Minibinder edits against an HPt domain-containing protein

The target is an HPt domain-containing protein from Alphaproteobacteria.

Target sequence: MSTGPGSGGGAVDFDHLETYCAGDMQVVTDVLVVFREQAQAWAERLADPGEGGPSEGWRDLAHTIKGAARGIGALALGEAADRAEHGAPSDLAAVRAELDAAVAEVEGYLTRIGGG

Starting binder sequence: PTEAQFKRAALEEQRRQKPDFSERFGKANPNPETEVHLLNVEPARAPDGTPGYDVTLFYVLIGRPPRSNIIDTIFVPEARVRQ

Predicted complex (target, then binder):
């Protein structure tokens, strides 16, 4: 796995989650699996938000993503979601970018602890 | 406030704000096979300016079906945390 220059910090601070779970790595793993599943559904909604019209629920979606992101330590995703919740639909592009980054970090983490 | 106080207050607040959701959720997994883990607490304000916290929980529904786990966040007024 290769990333561009300046990739020193991760999109997810896994120490946050490990601390809240009191070091129970089974719970940590379970949370991250659920986050990945929820993120897949969120990405689909971000790409096609409206059933029968413009999504009036995109602020609710941003609020949901914000809470989950902060719960797992994805601080940049949480900040992007907060901005979108209080901003405009154009802010959702940043949410999608940060969501993809967080998912990539979660997938890498799960591979490291499961298949090492 | 302690993590136990935040978790208790958030669960009570969920029952107040979303009684139909909480009732249906409880019927599927009423008691001994539901685990709740605190994932985050963030200072926040309700739209009306009420101070409080956004509390993020991870619910584990042990049983059938195995795909019932969720991450969810609820706003809890500050006053309710201290009870």
């Amino acid at each position: 796995m290769s990333t561009g220059p300046g990739s020193g910090g991760g999109a997810v601070d896994f120490d946050h989650l490990e601390t809240y779970c009191a070091g129970d790595m089974q719970v940590v793993t379970d949370v991250l699996v659920v986050f990945r599943e929820q993120a897949q559904a969120w990405a689909e909604r971000l790409a096609d938000p409206g059933e029968g019209g413009p999504s009036e629920g995109w602020r609710d979606l941003a609020h949901t993503i914000k809470g989950a992101a902060r719960g797992i330590g994805a601080l940049a995703l949480g900040e992007a979601a907060d901005r979108a919740e209080h901003g405009a639909p154009s802010d959702l592009a940043a949410v999608r970018a940060e969501l993809d980054a967080a998912v990539a970090e979660v997938e890498g983490y799960l591979t490291r602890i499961g298949g090492g | 406030p302690t993590e136990a106080q935040f978790k208790r207050a958030a669960l009570e607040e969920q029952r107040r704000q979303k009684p139909d959701f909480s009732e249906r959720f409880g019927k599927a997994n009423p008691n001994p096979e539901t685990e709740v883990h605190l994932l985050n607490v963030e200072p926040a304000r309700a739209p009306d300016g009420t101070p409080g916290y956004d509390v993020t929980l991870f619910y584990v529904l042990i049983g059938r079906p195995p795909r019932s786990n969720i991450i969810d966040t609820i706003f809890v007024p500050e006053a309710r945390v201290r009870q």

All structures and binding outcomes here are computed predictions, not measurements.

1. The binder mutant E3->A, I71->V ranks far worse than the start, which remains the working design. E3, in helix 1, only grazes target Y20, and alanine makes no lasting contact. I71, in strand 3, rests against target V31, V34, F35 and A68 and has a backbone hydrogen bond to Q38. Valine, one carbon shorter, keeps only A68. Poorer filling of this hydrophobic patch is a likely cause, though the edits are not separated here.

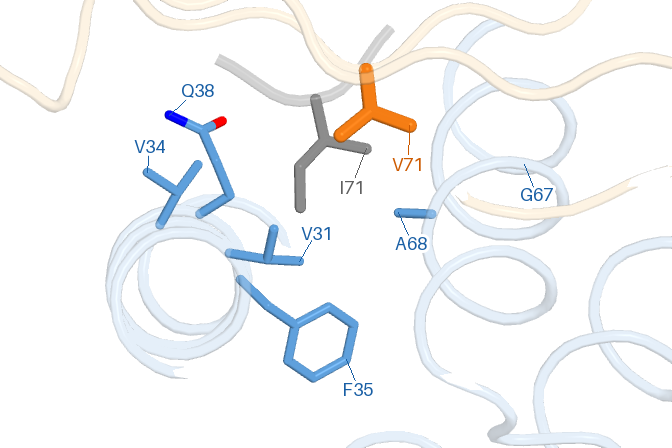
I71->V beside target V31, V34, F35, Q38 and A68, with the old side chain gray, the new one orange and target residues blue. Throughout, dashed lines are the polar contacts of just the one model drawn; only those that persist from model to model count as bonds in the text.

2. E3->R alone gives a predicted gain and becomes the working design. Arginine settles against target Y20, which glutamate only brushes, and its long, cation-tipped side chain plausibly suits the aromatic ring. Binder F58 also picks up target V27.

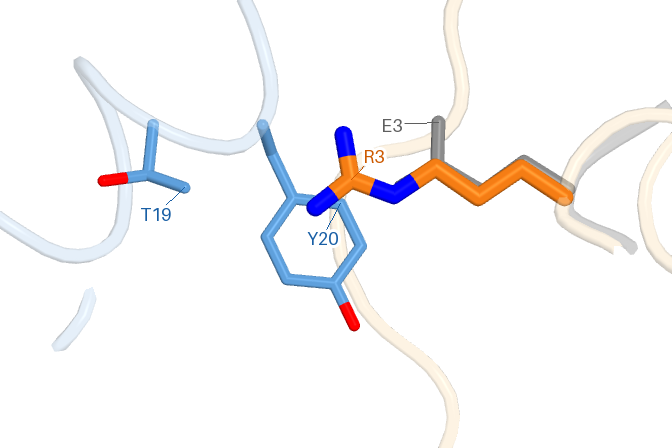
E3->R with target T19 and Y20.

3. F58->L is predicted to diminish binding sharply and is dropped. From strand 2, the phenylalanine covers target V27, D30, V31 and V34. With leucine, the binder cannot be placed reliably. Both side chains are hydrophobic, so this valine-rich surface probably needs the breadth of a ring.

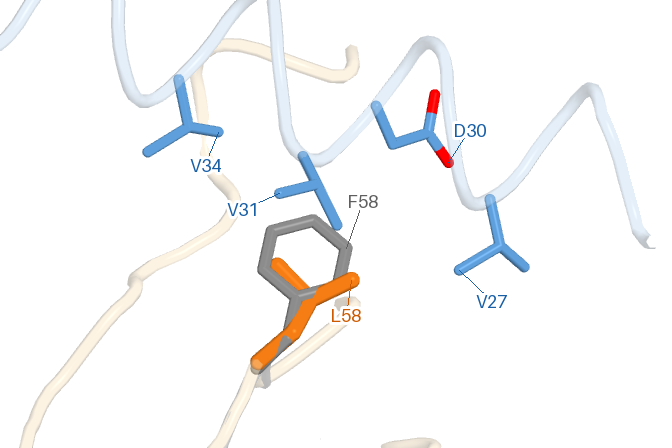
F58->L with target V27, D30, V31 and V34.

4. R3->M with N40->H scores below the working design and is not kept. Methionine still lies against target Y20. In strand 1, histidine preserves the asparagine's contacts with target H16 and R70 and adds a hydrogen bond to H16. Binder T56 gains target G71, while binder F58 loses target V27. These small shifts do not clearly explain the result.

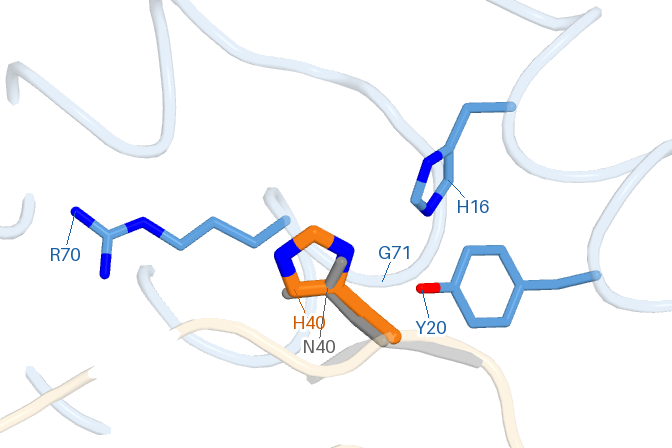
N40->H with target H16, Y20, R70 and G71.

5. For N40->Q with T56->K, the result is a large predicted loss, and both edits are discarded. In the working design, N40 meets target H16 and R70, and T56 in strand 2 hydrogen bonds to the backbone of target G67. The mutant has no dependable binding mode. Longer side chains may not fit so close to the target helix, and lysine brings positive charge toward target K66 and R70.

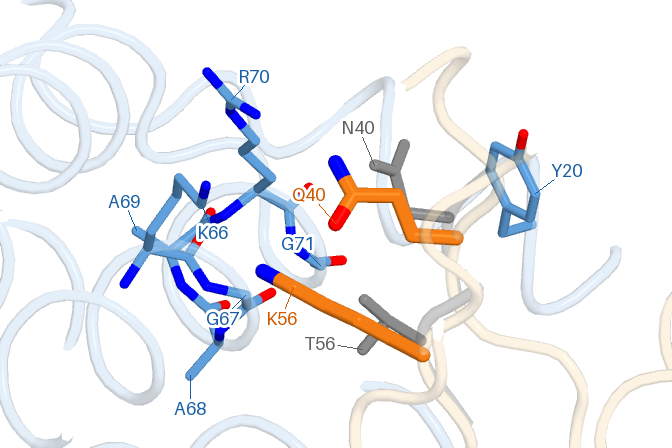
N40->Q and T56->K, overlaid on the earlier design's pose, with target Y20, K66, G67, R70 and G71.

6. The mutant L38->K, N40->D, I71->V ranks far worse and is set aside. Its position on the target is uncertain. The edits put charges into strand 1, where L38 leans on target Y20 and N40 on H16 and R70, and trim the side chain serving target V34, F35 and A68. Any of these could be responsible.

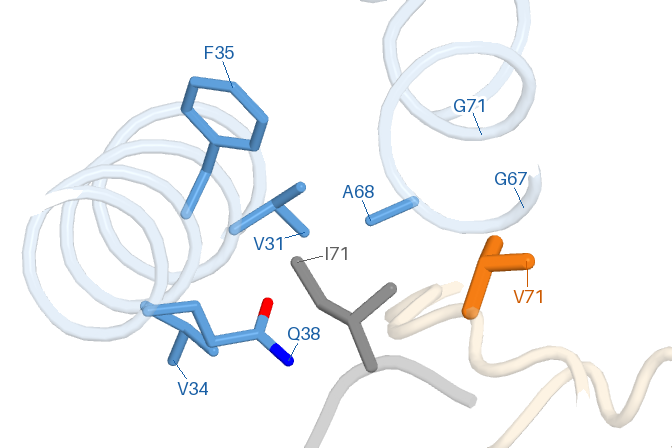
I71->V with target V31, V34, F35, Q38 and A68.

7. Together, N40->H, E42->Q and T73->S score far below the working design, which stands. Histidine again keeps target H16 and R70. Position 42 in strand 1 only skims target R70 as either residue, though glutamine gives up a complementary charge. In strand 3, serine sits against target G67, where threonine lightly touches G67 and A68. Binder F58 loses target V27, but the contacts hardly account for so large a drop.

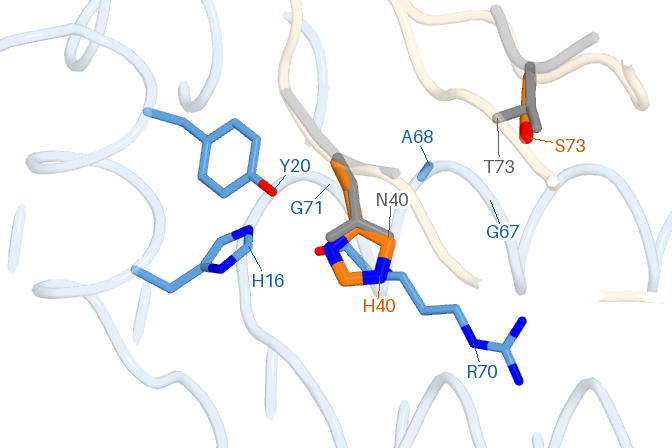
N40->H and T73->S with target H16, Y20, G67, A68 and R70.

8. L39->W, P66->I and N69->V bring a large predicted loss and are not carried forward. L39, in strand 1, fits against target V31 and G71 and makes a backbone hydrogen bond to H16. The loop residues are peripheral, with P66 grazing target V34 and N69 grazing D30 and V34. No convincing complex emerges. Tryptophan may be too bulky for the leucine's site, although the loop edits could also contribute.

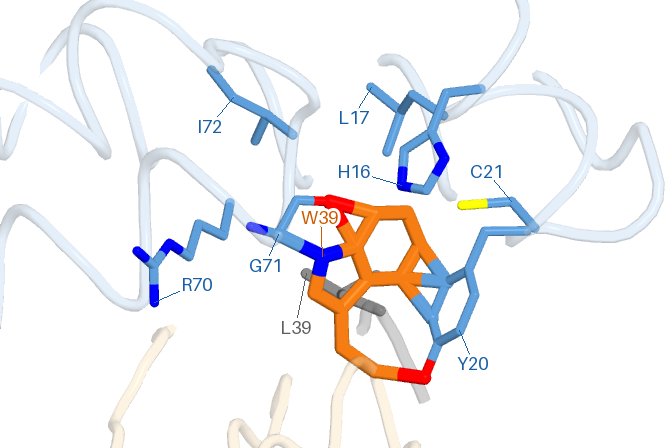
L39->W with target H16, L17, Y20, C21, G71 and I72.

9. F25->Y with T73->V is predicted to boost binding, and this mutant becomes the working design. Position 25, in helix 2, has no persistent target contact before or after. Valine swaps the threonine's hydroxyl for a methyl and turns a glancing approach into packing against target H63, T64 and G67. Binder D54 in strand 2 now rests against target H63, hydrogen bonds to it and forms a salt bridge with K66. A better-seated sheet around V73 is a plausible explanation, but neither edit is tested alone.

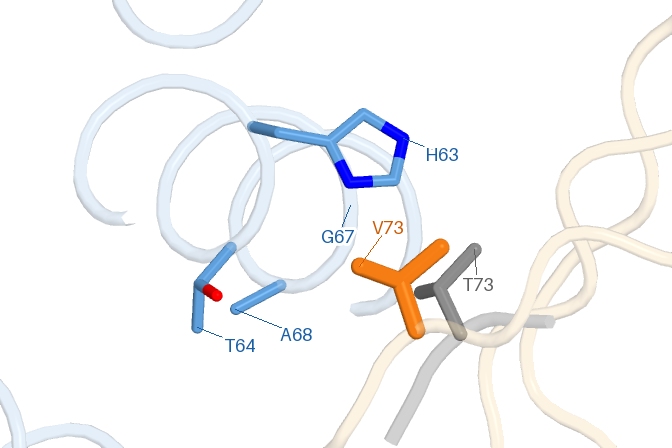
T73->V with target H63, T64, G67 and A68.

10. The pair L38->F, D72->L ranks far worse and is dropped. Phenylalanine meets target Y20 just as leucine does, with no new partner. In strand 3, D72 brushes target T64, while its replacement makes no regular contact. Binder N40 loses target H16, and binder D54 loses its packing against target H63 and its salt bridge with K66, suggesting a disturbance across the sheet.

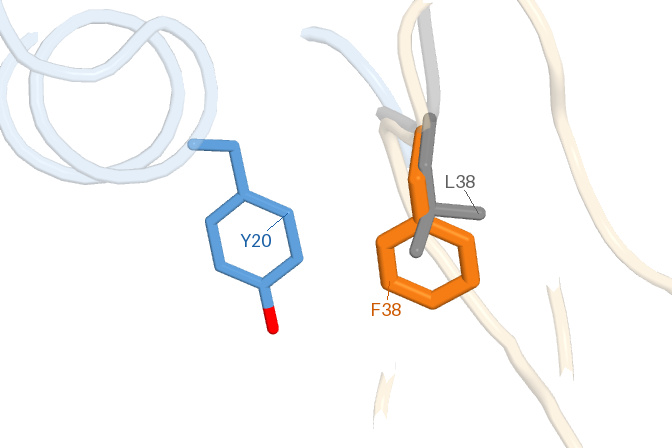
L38->F with target Y20.

11. Q5->E, N40->R and V73->T are predicted to diminish binding greatly, so the working design is unchanged. The mutant finds no well-defined placement. Q5, in helix 1, has no stable target contact to lose. Arginine puts a long cation where N40 meets target H16 and R70, which may cause crowding and repulsion. Threonine returns a polar group to the spot where V73 covers target H63, T64 and G67.

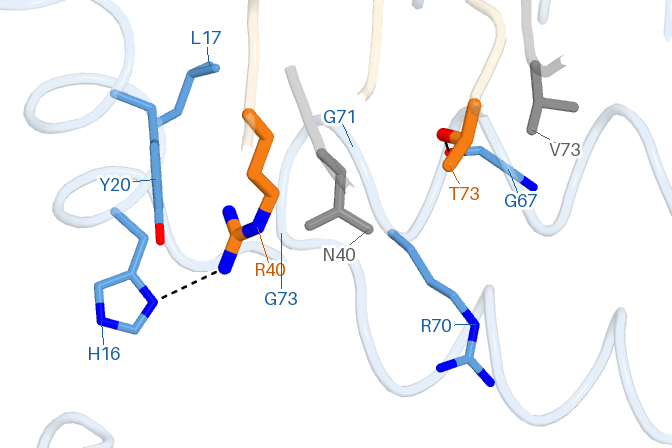
N40->R and V73->T with target H16, Y20, G67, R70 and G71.

12. The mutant R3->D, N29->D, F58->Y scores above the working design and replaces it. D3 gives up the arginine's contact with target Y20, so that contact appears dispensable. Loop position 29 has no sustained target contact as either residue. Tyrosine keeps a ring over target D30, V31 and V34, though it no longer engages V27. Binder P66 gains target D30, and binder I71 loses target V31. The hydroxyl may suit the polar edge near target D30, or the added negative charge may help, but the contacts do not settle this.

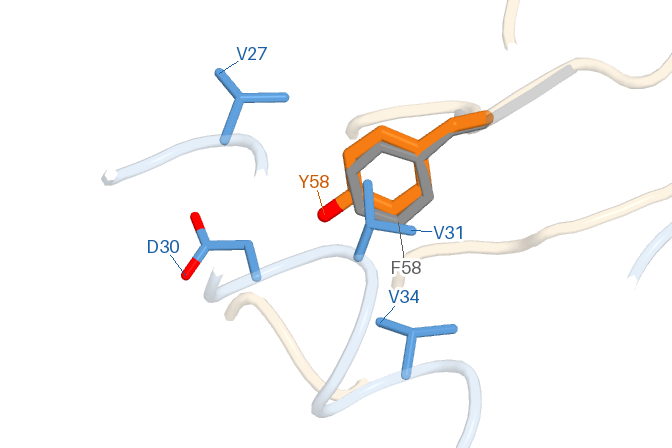
F58->Y with target V27, D30, V31 and V34.

13. A large predicted loss follows L39->Y with I70->V, and neither edit is kept. The binder's placement becomes unreliable. I70, in strand 3, only skims target V34 and Q38, whereas L39 supplies the packing against target V31 and G71 and the backbone bond to H16. As with tryptophan, an oversized ring at 39 is the likelier cause.

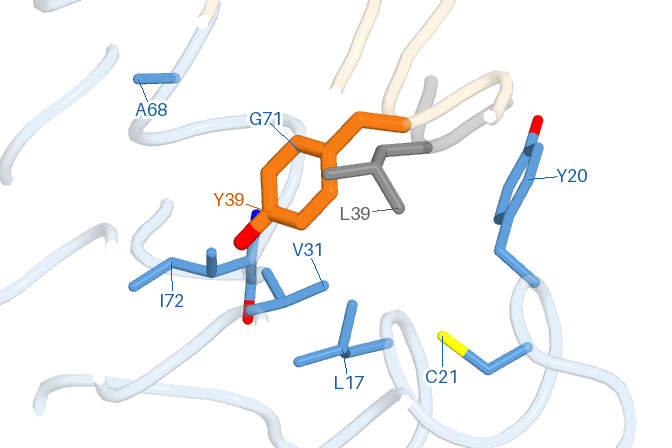
L39->Y, overlaid on the earlier design's pose, with target L17, Y20, V31, A68 and G71.

14. L38->Y, L39->Y and T56->V rank far worse and are discarded. The binder sits differently, with Y38 extending beyond target Y20 to L17, C21 and V31 and hydrogen bonding to the G71 backbone. Y39 loses all the leucine's contacts. V56 still touches target G67 but has no hydroxyl for the hydrogen bond. Binder N40 leaves target H16 and R70, and binder D54 loses its salt bridge. Y38 seems to take over the site of L39, at a cost to the surrounding interface.

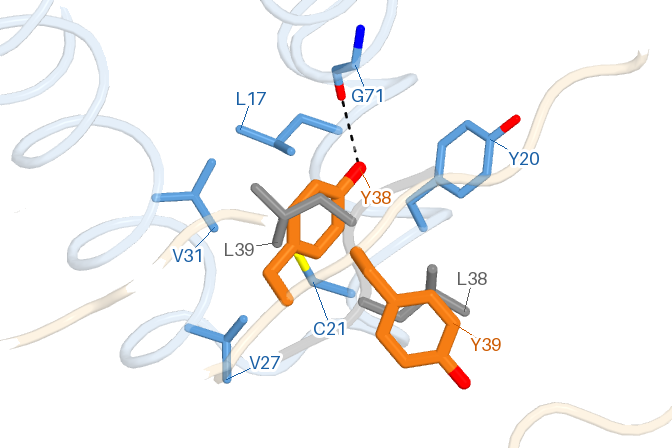
L38->Y and L39->Y, with the old binder overlaid on the new pose, beside target L17, Y20, C21, V31 and G71.

15. With L38->R and D72->E, the mutant scores far below the working design and is set aside. The binder again moves. R38 keeps target Y20, reaches V31 and G71, and hydrogen bonds to the G71 backbone, while E72 loses the faint contact with target T64. Binder L39 gives up target G71 and its backbone bond to H16, and binder N40 also leaves H16. The new contacts apparently cannot make up for displacing strand 1.

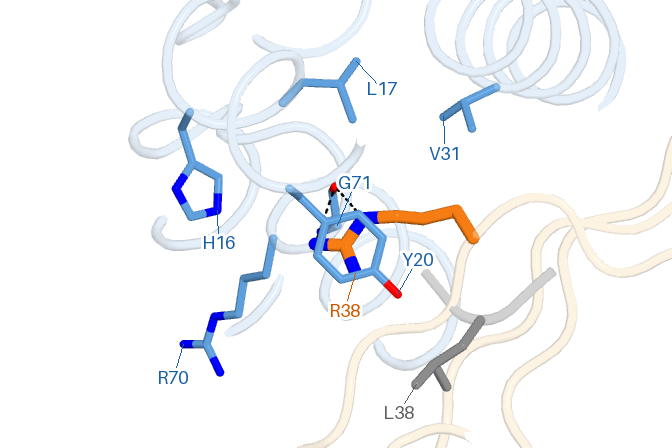
L38->R, with the old binder overlaid on the new pose, beside target H16, Y20, V31, R70 and G71.

16. On its own, I71->V gives a large predicted loss and is not kept. Valine retains target A68 and the backbone bond to Q38, but trades V34 and F35 for packing against Q38 and W42. In strand 1, binder L38 loses target Y20, and binder L39 and N40 lose their links to target H16. The isoleucine's extra carbon seems to hold the whole sheet in position, which may also help explain mutants 1 and 6.

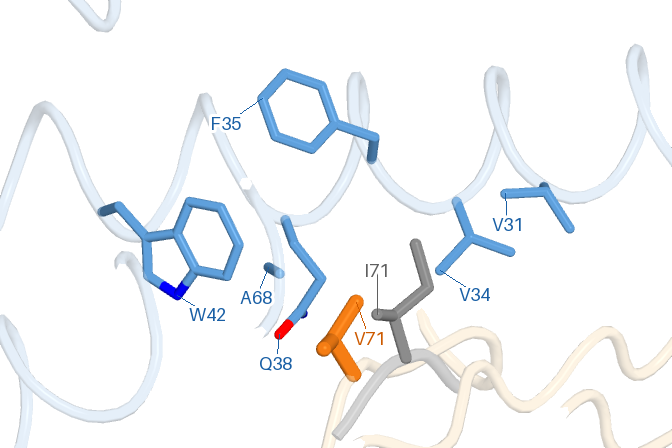
I71->V with target V31, V34, F35, Q38, W42 and A68.

17. N40->Y, D54->S and Y58->I are predicted to diminish binding steeply and are dropped. Y40 keeps target R70 but exchanges H16 for G71. Serine only grazes target H63, losing the aspartate's hydrogen bond and its salt bridge with K66. I58 holds target V31 and V34 but not D30. Binder E35 also approaches target D30, bringing negative charges together, and binder L39 loses its backbone bond. With so much disrupted, no single edit can be blamed.

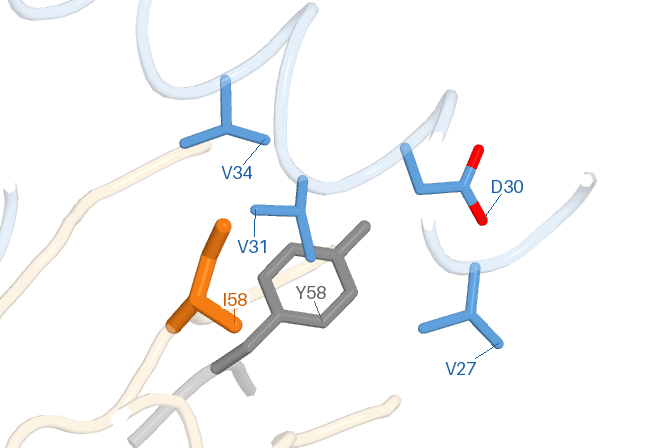
Y58->I with target V27, D30, V31 and V34.

18. The mutant E42->P, Y58->F, G63->S ranks far worse, leaving the working design in place. Proline loses the glutamate's contact with target R70 and, lacking a backbone NH, may distort strand 1. F58 keeps target V31 and V34 but loses D30. Loop position 63 has no lasting target contact either way. Binder N40 parts from target H16, and binder D54 from target H63. Phenylalanine serves at 58 in earlier working designs, so proline is a reasonable but unproven suspect.

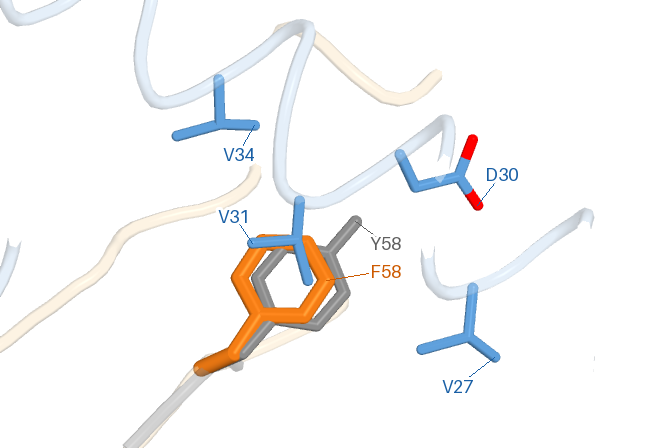
Y58->F with target V27, D30, V31 and V34.

The best design overall is mutant 12, which differs from the start by E3->D, F25->Y, N29->D, F58->Y and T73->V. It ranks far better than the start, and its interface is predicted with confidence.

Final binder sequence: PTDAQFKRAALEEQRRQKPDFSERYGKADPNPETEVHLLNVEPARAPDGTPGYDVTLYYVLIGRPPRSNIIDVIFVPEARVRQ

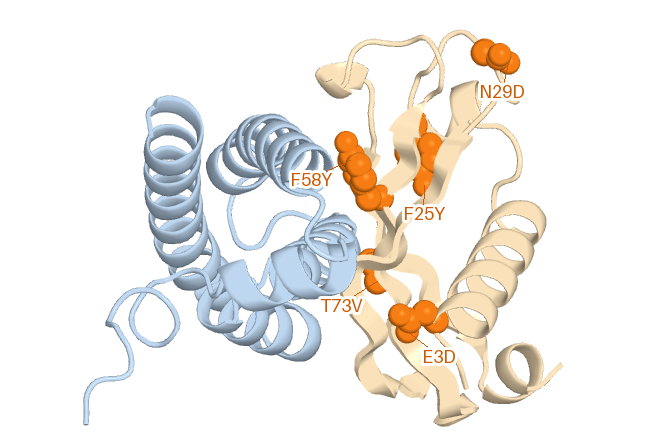
The whole final complex, with the target pale blue, the binder pale orange and side chains that differ from the start as orange spheres.

The predictions favor a three-stranded sheet laid across the target's helices, with closely fitted hydrophobic side chains at its center. The clearest preferences, each supported by a single-edit mutant, are isoleucine over valine at binder position 71, against target V34, F35 and A68, and an aromatic ring over leucine at 58, across target D30, V31 and V34.

Evidence elsewhere on the interface comes from combined edits. In strand 1, it favors leucine at 38 against target Y20, leucine at 39 against target V31 and G71 with its backbone bonded to H16, and a compact, neutral asparagine at 40 by target H16 and R70. Binder H37 and E42 flank these, meeting target V27 and R70 respectively. Along target H63 to G71, the favored binder residues are an acidic D54 for H63 and K66, a small hydrogen-bonding T56 for the G67 backbone, and a nonpolar V73 for H63 and G67.

The predictions argue against shrinking binder positions 58 or 71, placing aromatic rings at 39, putting larger or charged side chains at 38, 40 or 56, and introducing proline at 42. Extra contacts at one position are not expected to help if they unseat the rest of the sheet.